# Mutating a minibinder against an SH3b domain-containing protein

The target is an SH3b domain-containing protein from Alphaproteobacteria.

Target sequence: MAKSPVFSVFTVCALIVAWSCDTAWAFESYKVAGVAKGDSLTVREEPFDGGKPSEWKEVGRIPADATDVLGTGRSKRVEDQRWLEVSFGTTGGWVNAKFLEGADGFPDLKGETFRCSGTEPFWGVTLGPNGGEYSTPESRTKLTTDRVQPAVGRPFPLLYRLTDANGRKVRATVSHQNWCSDGMSDYDYTFQVLLSDDDNLHEGCCVIER

Starting binder: NEEKIDKIAKELYKEITDREMRTFLDRYVEFLKRKLDAENQERVVKEFEDMSEEEQYKRFKKLFEFYRRQRRRRRR

Computed backbone of the complex, before any changes:
């Protein structure tokens, strides 16, 4: 004879549903879906807010077969559509979420070259499977990539084990970080680097050099 | 440190005619004021103060060219 308690389940479900609507952007990476071969996914400067599509600034395009579209963690609902802020290569902006599917894990980026930099002190590093380079305004030093290994149990972040020209061991970790900034530009990056040796730690932001 | 940073920036502005380089200076000054703690601000100020105006310009241009080179690799 317990019939009133059943209504409590209904009430709880309603609250859960309302709360869940704000978590539709839970994936770190996406693949493009529902875009015809030979077409591309338009990236916009801002989410659609009810104006004509032709009046919204396009800032880039993503191939229909892309599988490494990175989320920044921002989303916005406009009318009945969800928009996600994403990064793909050097393009960043907003796409309609209906053209994205959550990816099975983070993409395998071991084969890519990351170009990273930091400011004051100014420095840079390139990190690739076949070597890299550490640089400052005064000097450049080649790095040998001894190994690139992902975090245990997942494809990303990556650990680079490196040796400099003097035989010093250097380590670099490249991770996904929304809104990584060099403090010197309006440009937001989606990768962070931590470069370390026995004496120093450098922090910076990266793009994939393509 | 803020007054000293502004003084150095004013001297650099006198010698810089390139618009991109002037934009870089504006952003560098803002970075120094807003992102560095006092100890690191002091370090940077002293580095510049120990230089002549010609040396300050050459140093700053080197920083600008290094920074621009890092961004050049981000092509379309």

Every structure and outcome here is a computed prediction, not a laboratory measurement.

## K62L/R71H/R74I

In the starting binder, our first parent, K62 in helix 4 rests against target P137. R71 in that helix and R74 in the tail only graze the target around R115. In brief, what do these mutations do to binding?

Prediction: Improvement. L62 lies against target P137 and E138, H71 hydrogen-bonds to target S117 and Y189, and I74 meets target Y187 and V207. Two loosely engaged arginines give way to closer-fitting residues, which plausibly helps, though no single mutation can be credited. This candidate becomes the parent.

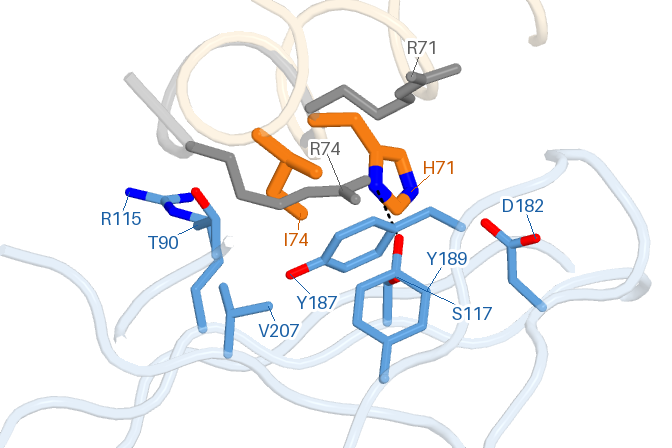
R74I and R71H near target S117, Y187, Y189 and V207, with old side chains gray, new ones orange and target residues blue. Throughout, dashed lines are the polar contacts of just the one model drawn; the discussion ignores those that don't recur across predictions.

## Q70E/H71F

In helix 4, binder Q70 hydrogen-bonds to target S135, and H71 to target S117 and Y189. Is this candidate affinity-enhancing, affinity-reducing or neutral?

Prediction: Affinity-reducing. E70 hardly reaches the target, while F71 lies across target S117, G118, T119, F122 and D182. The added packing apparently cannot repay the lost hydrogen bonds. The parent stays.

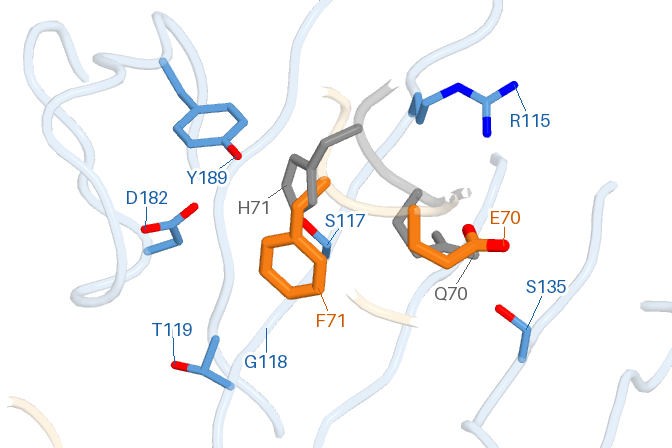
H71F and Q70E with target S117, T119, S135, D182 and Y189.

## Y28F/R59N

Binder Y28, in helix 2, hydrogen-bonds to target E120 and contacts target F122 and M184. R59, in helix 4, forms a salt bridge with target E138. How does this candidate bind compared with the parent?

Prediction: More weakly. F28 keeps the hydrophobic contacts but, without a hydroxyl, loses target E120, as does the binder's helix 3. N59 makes no lasting contact. Either polar loss could contribute.

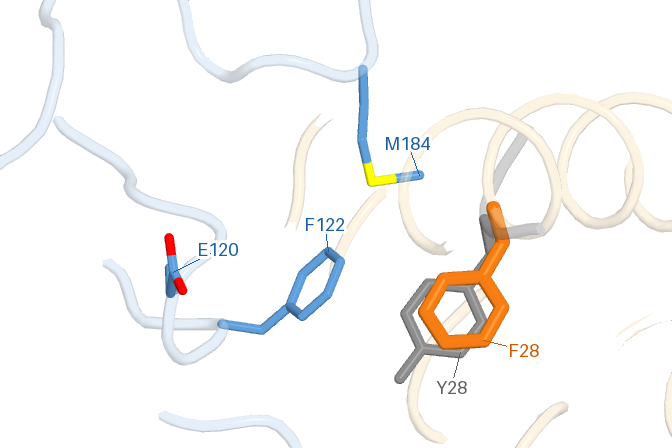
Y28F with target E120, F122 and M184.

## R43S/Y67F

Binder R43, in helix 3, pairs with target E120. Y67, in helix 4, touches target F122 and M184 and hydrogen-bonds to target D182. Does this candidate attach better than the parent?

Prediction: No, far less well. S43 falls out of contact, and F67 sits against target M184 and S185 without the hydrogen bond. Binder Y28 also loses its bond to target E120, so the cost may come from a wider loosening of this patch.

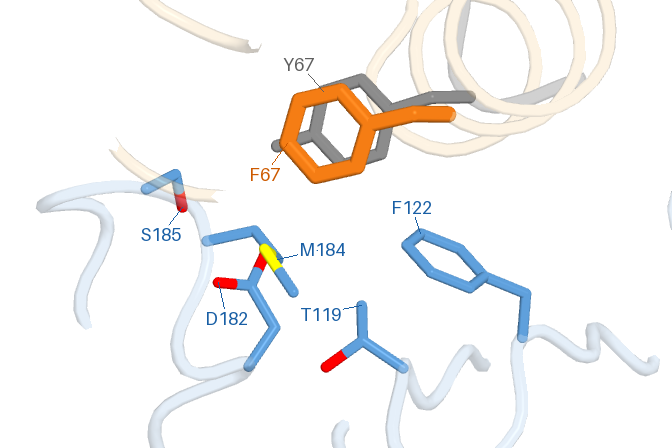
Y67F with target F122, D182, M184 and S185.

## F24I/R59M/R75T

Binder F24, in helix 2, covers target F122 and M184. R59 pairs with target E138, and R75 in the tail has no stable partner. Would these mutations leave binding unaffected?

Prediction: No, binding would drop. I24 only brushes target M184, M59 scarcely reaches target E138, and T75 remains free. Isoleucine probably cannot span the surface the ring covered, though the lost salt bridge may contribute.

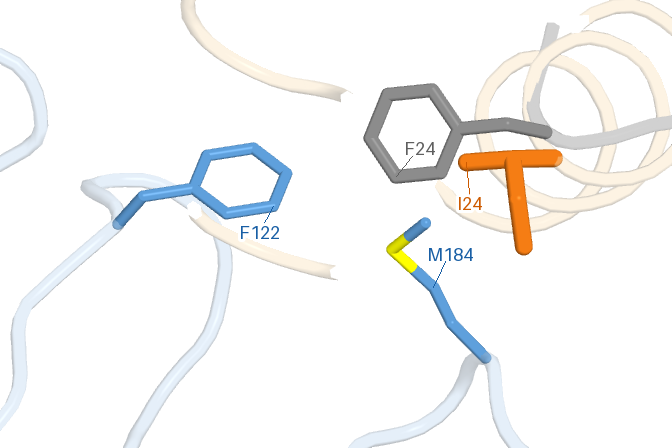
F24I with target F122 and M184.

## Y28M/V44K/Y67K

Binder Y28 and Y67 both touch target F122 and M184, and hydrogen-bond to target E120 and D182 respectively. V44, in helix 3, leans on target E120. In brief, what happens to binding?

Prediction: Steep decline. The binder cannot be placed with confidence, so there are no new contacts to interpret. Removing both rings while adding two charges may be more than this patch tolerates.

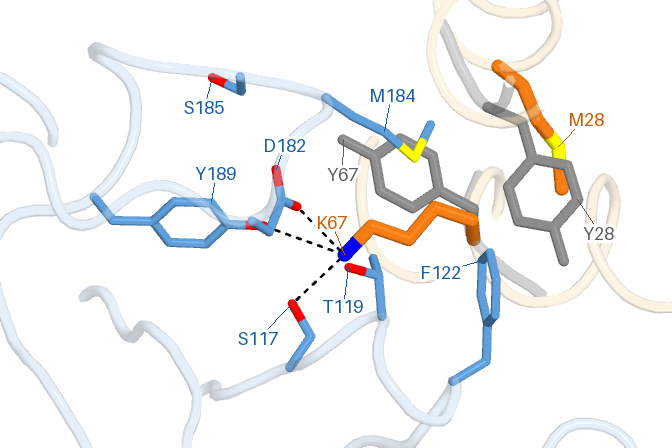
Y67K and Y28M with target F122, D182 and M184.

## Y28I/L36M/F66L

Binder Y28 bonds to target E120, which loop residue L36 just grazes. F66, in helix 4, lies against target F122, W123, S135, T136 and P137. Is this candidate affinity-enhancing, affinity-reducing or neutral?

Prediction: Strongly affinity-reducing. I28 keeps target F122 and M184 but loses E120, which M36 now touches. L66 retains all its neighbors, yet a smaller side chain may fill that space less well. The mutations' separate costs are unknown.

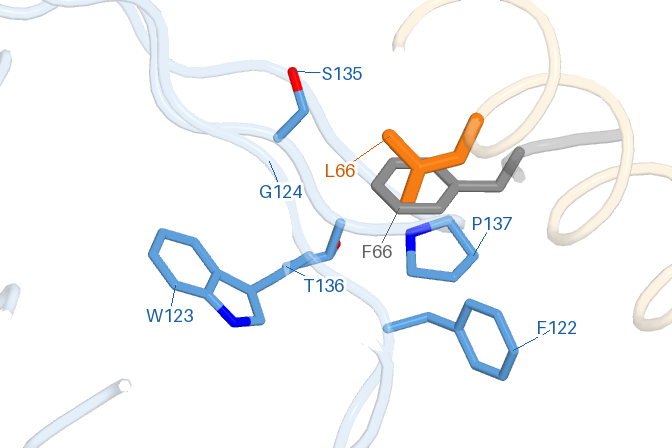
F66L with target F122, W123, S135, T136 and P137.

## F31V/V44Y/L62R

Binder F31, in helix 2, contacts target T119, E120, G183 and M184. V44 touches target E120, and L62 touches target P137 and E138. How does this candidate bind compared with the parent?

Prediction: About as the parent does. V31 keeps only target G183 and M184, and Y44 makes little contact. R62 takes over the salt bridge to target E138 from binder R59. Gains and losses may cancel, and the parent stays.

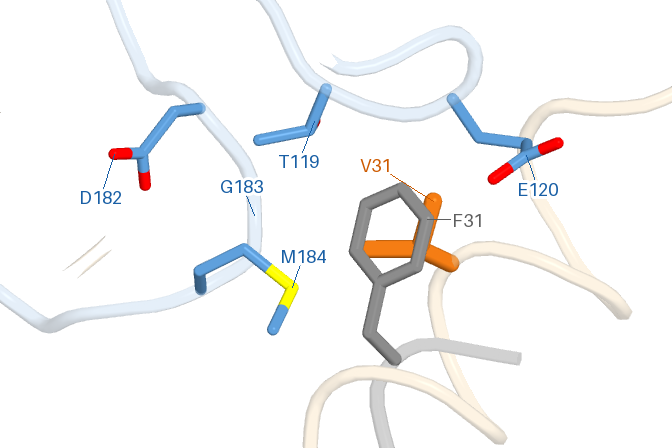
F31V with target T119, E120, G183 and M184.

## L62N/Y67Q/R73Y

Binder L62 rests on target P137 and E138, Y67 bonds to target D182, and tail residue R73 sits near the similarly charged target R115. Does this candidate attach better?

Prediction: No, about as before. N62 only skims target P137. Q67 still touches target F122 and M184, while binder H71 picks up the bond to target D182. Y73 lies against target R115, and relief from repulsion may offset the losses. Position 67 evidently need not be aromatic in this combination. The parent is kept.

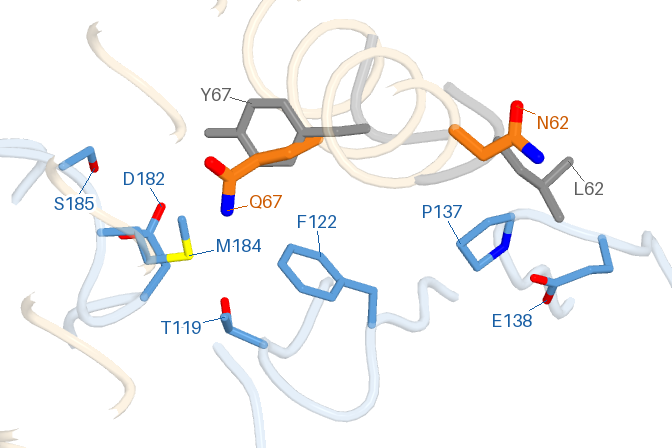
Y67Q and L62N with target F122, P137, E138, D182 and M184.

## F31Q/L63W

Binder F31 spans target T119, E120, G183 and M184, while L63, in helix 4, touches target F122 and P137. Would these mutations leave binding unaffected?

Prediction: No, binding would drop. Q31 hydrogen-bonds to target T119 but gives up the packing, and W63 gains no new partners. Position 31 probably prefers a nonpolar side chain, although tryptophan's bulk could also be responsible.

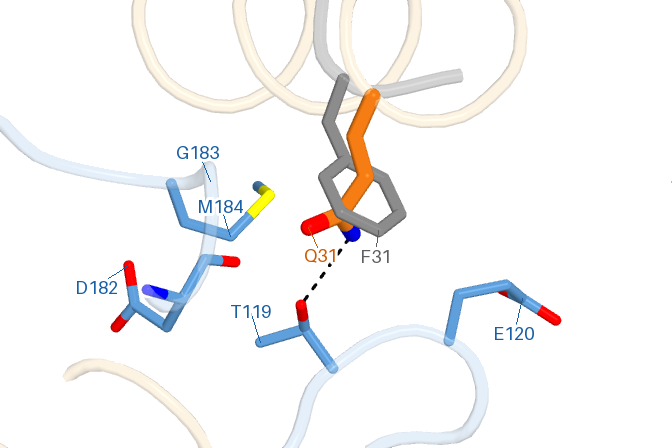
F31Q with target T119, E120, G183 and M184.

## F31L/R73G

Again the binder's F31 starts against target T119, E120, G183 and M184, and its R73 beside the positive target R115. In brief, what happens to binding?

Prediction: Improvement. L31 keeps all those contacts except target E120, and G73 makes a backbone hydrogen bond to target T90. Binder Y67 and Q70 gain bonds to target S185 and R115 respectively. Leucine plausibly preserves the hydrophobic fit while glycine removes a repulsion and lets the tail settle. This candidate becomes the parent.

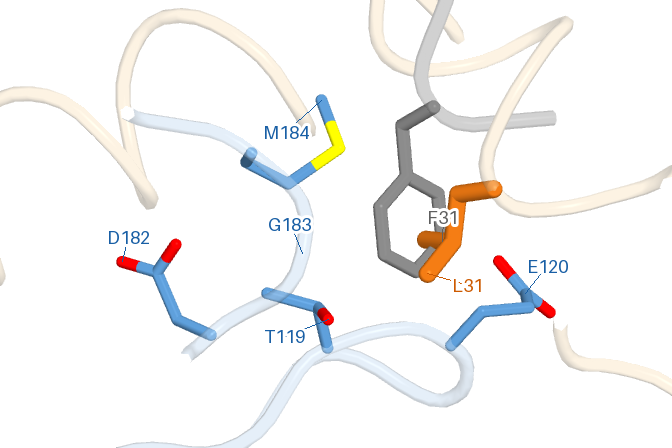
F31L with target T119, E120, G183 and M184.

## L31P/R72K

Binder L31 contacts target T119, G183 and M184. In the tail, R72 lies along target R115 despite their like charges, bonds to it through the backbone, and forms a salt bridge with target E209. Is this candidate affinity-enhancing, affinity-reducing or neutral?

Prediction: Strongly affinity-reducing. P31 makes only glancing contacts, and K72 keeps just the backbone bond. Proline probably distorts helix 2, and lysine, though positive, does not reproduce arginine's contacts.

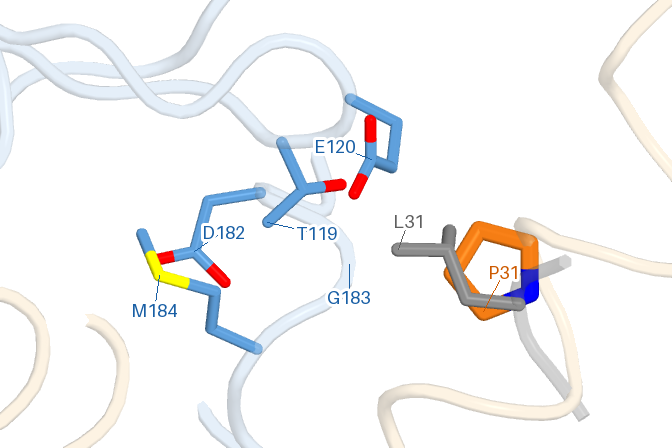
L31P with target T119, G183 and M184.

## R43E/R69E

Binder R43 pairs with target E120, while R69, in helix 4, sits near the positive target R140. How does this candidate bind compared with the parent?

Prediction: Much as the parent does. Neither glutamate holds a contact. Either the lost attraction and lost repulsion balance, or neither matters much. The salt bridge from binder R43 thus looks dispensable, but the parent stays.

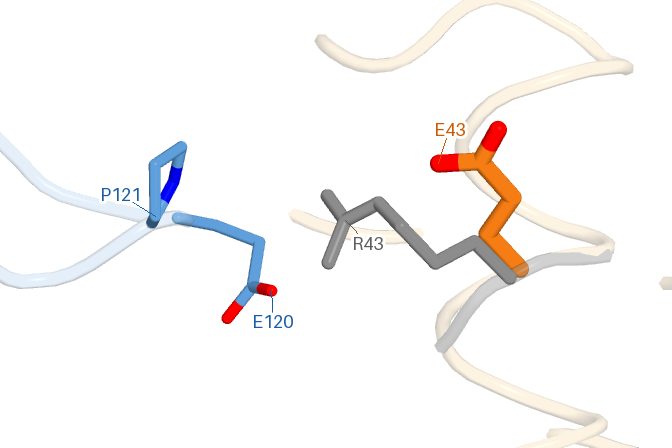
R43E with target E120 and P121.

## R43Q/R72I

Binder R43 pairs with target E120, and R72 engages target R115 and E209. Does this candidate attach better?

Prediction: No, less well. Q43 is out of contact, and I72 only brushes its surroundings, losing both the backbone bond and the salt bridge. Since the previous candidate tolerated losing R43, position 72 is the likelier cause.

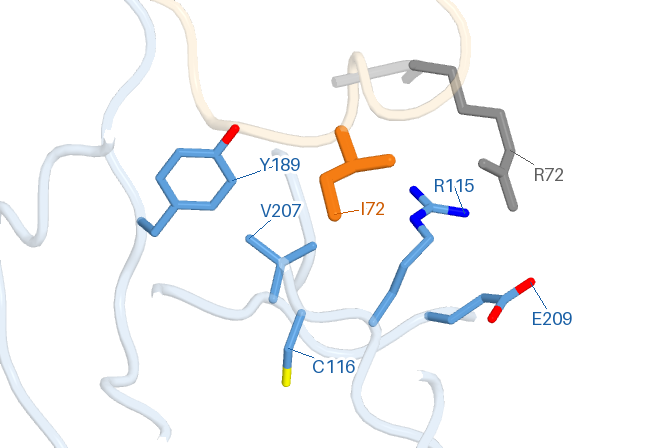
R72I with target R115, Y189, V207 and E209.

## F24A/R72E

Binder F24 covers target F122 and M184, and R72 pairs with target E209 while lying along target R115. Would these mutations leave binding unaffected?

Prediction: No, binding would drop sharply. A24 loses target F122, and binder Y28 loses target E120. E72 keeps only the backbone bond to target R115, and its charge cannot pair with target E209. Two separate footholds appear to weaken together.

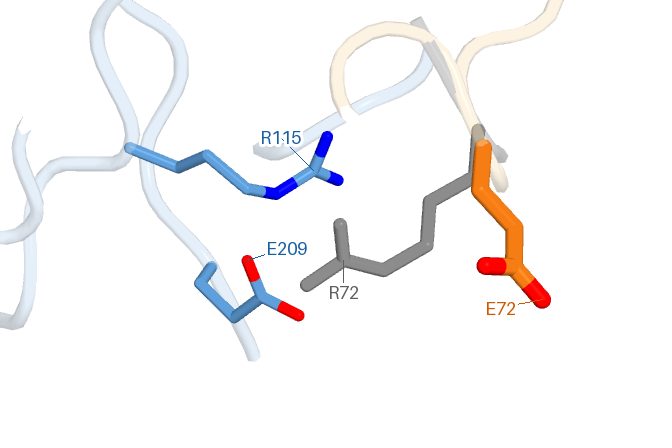
R72E with target R115 and E209.

## R27S/R59E

Binder R27, in helix 2, lies against target M184 and S185 and pairs with target D186. R59 pairs with target E138. In brief, what happens to binding?

Prediction: Decline. S27 still touches target M184 and bonds to its backbone, but both salt bridges vanish, and E59 puts a negative charge beside target E138. Poorer charge matching is the likely reason.

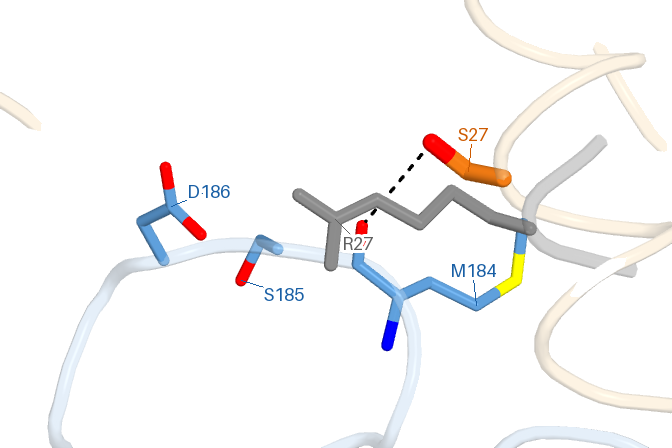
R27S with target M184, S185 and D186.

## What this target wants

The best design carries F31L/K62L/R71H/R73G/R74I. It is predicted to bind far better than the starting binder, with a confidently modelled interface.

Final binder: NEEKIDKIAKELYKEITDREMRTFLDRYVELLKRKLDAENQERVVKEFEDMSEEEQYKRFKLLFEFYRRQHRGIRR

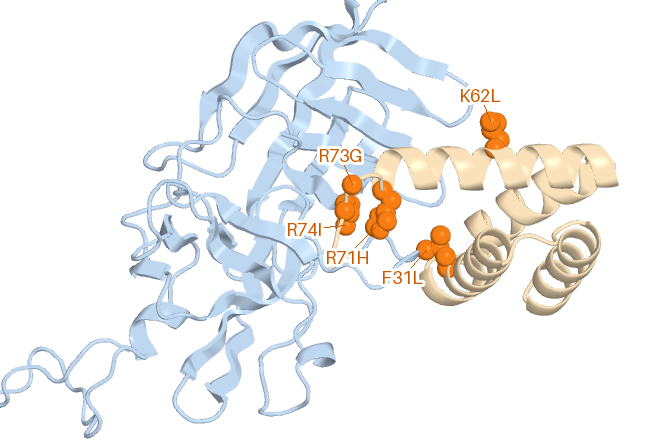
The final complex, with the target pale blue, the binder pale orange and the mutated side chains as orange spheres.

The predictions favor a hydrophobic core around target F122 and M184, built from binder F24, Y28, L63, F66 and Y67, with a nonpolar residue such as leucine at 31. Every candidate replacing F24, Y28 or F66 fares worse, always alongside other mutations. Y28 also supplies a hydroxyl for target E120. Position 67 accepts glutamine in one combination, and positions 43 and 62 look adaptable.

Around that core, the predictions favor positive binder residues facing acidic target ones: R27 with D186, R59 with E138, and especially R72 with E209. They also favor hydrogen-bonding residues at binder positions 70 and 71, glycine in place of a positive charge at 73, and a hydrophobic residue at 74 against target Y187 and V207.

They argue against proline in helix 2, shrinking several core rings at once, and glutamate beside the target's acidic residues.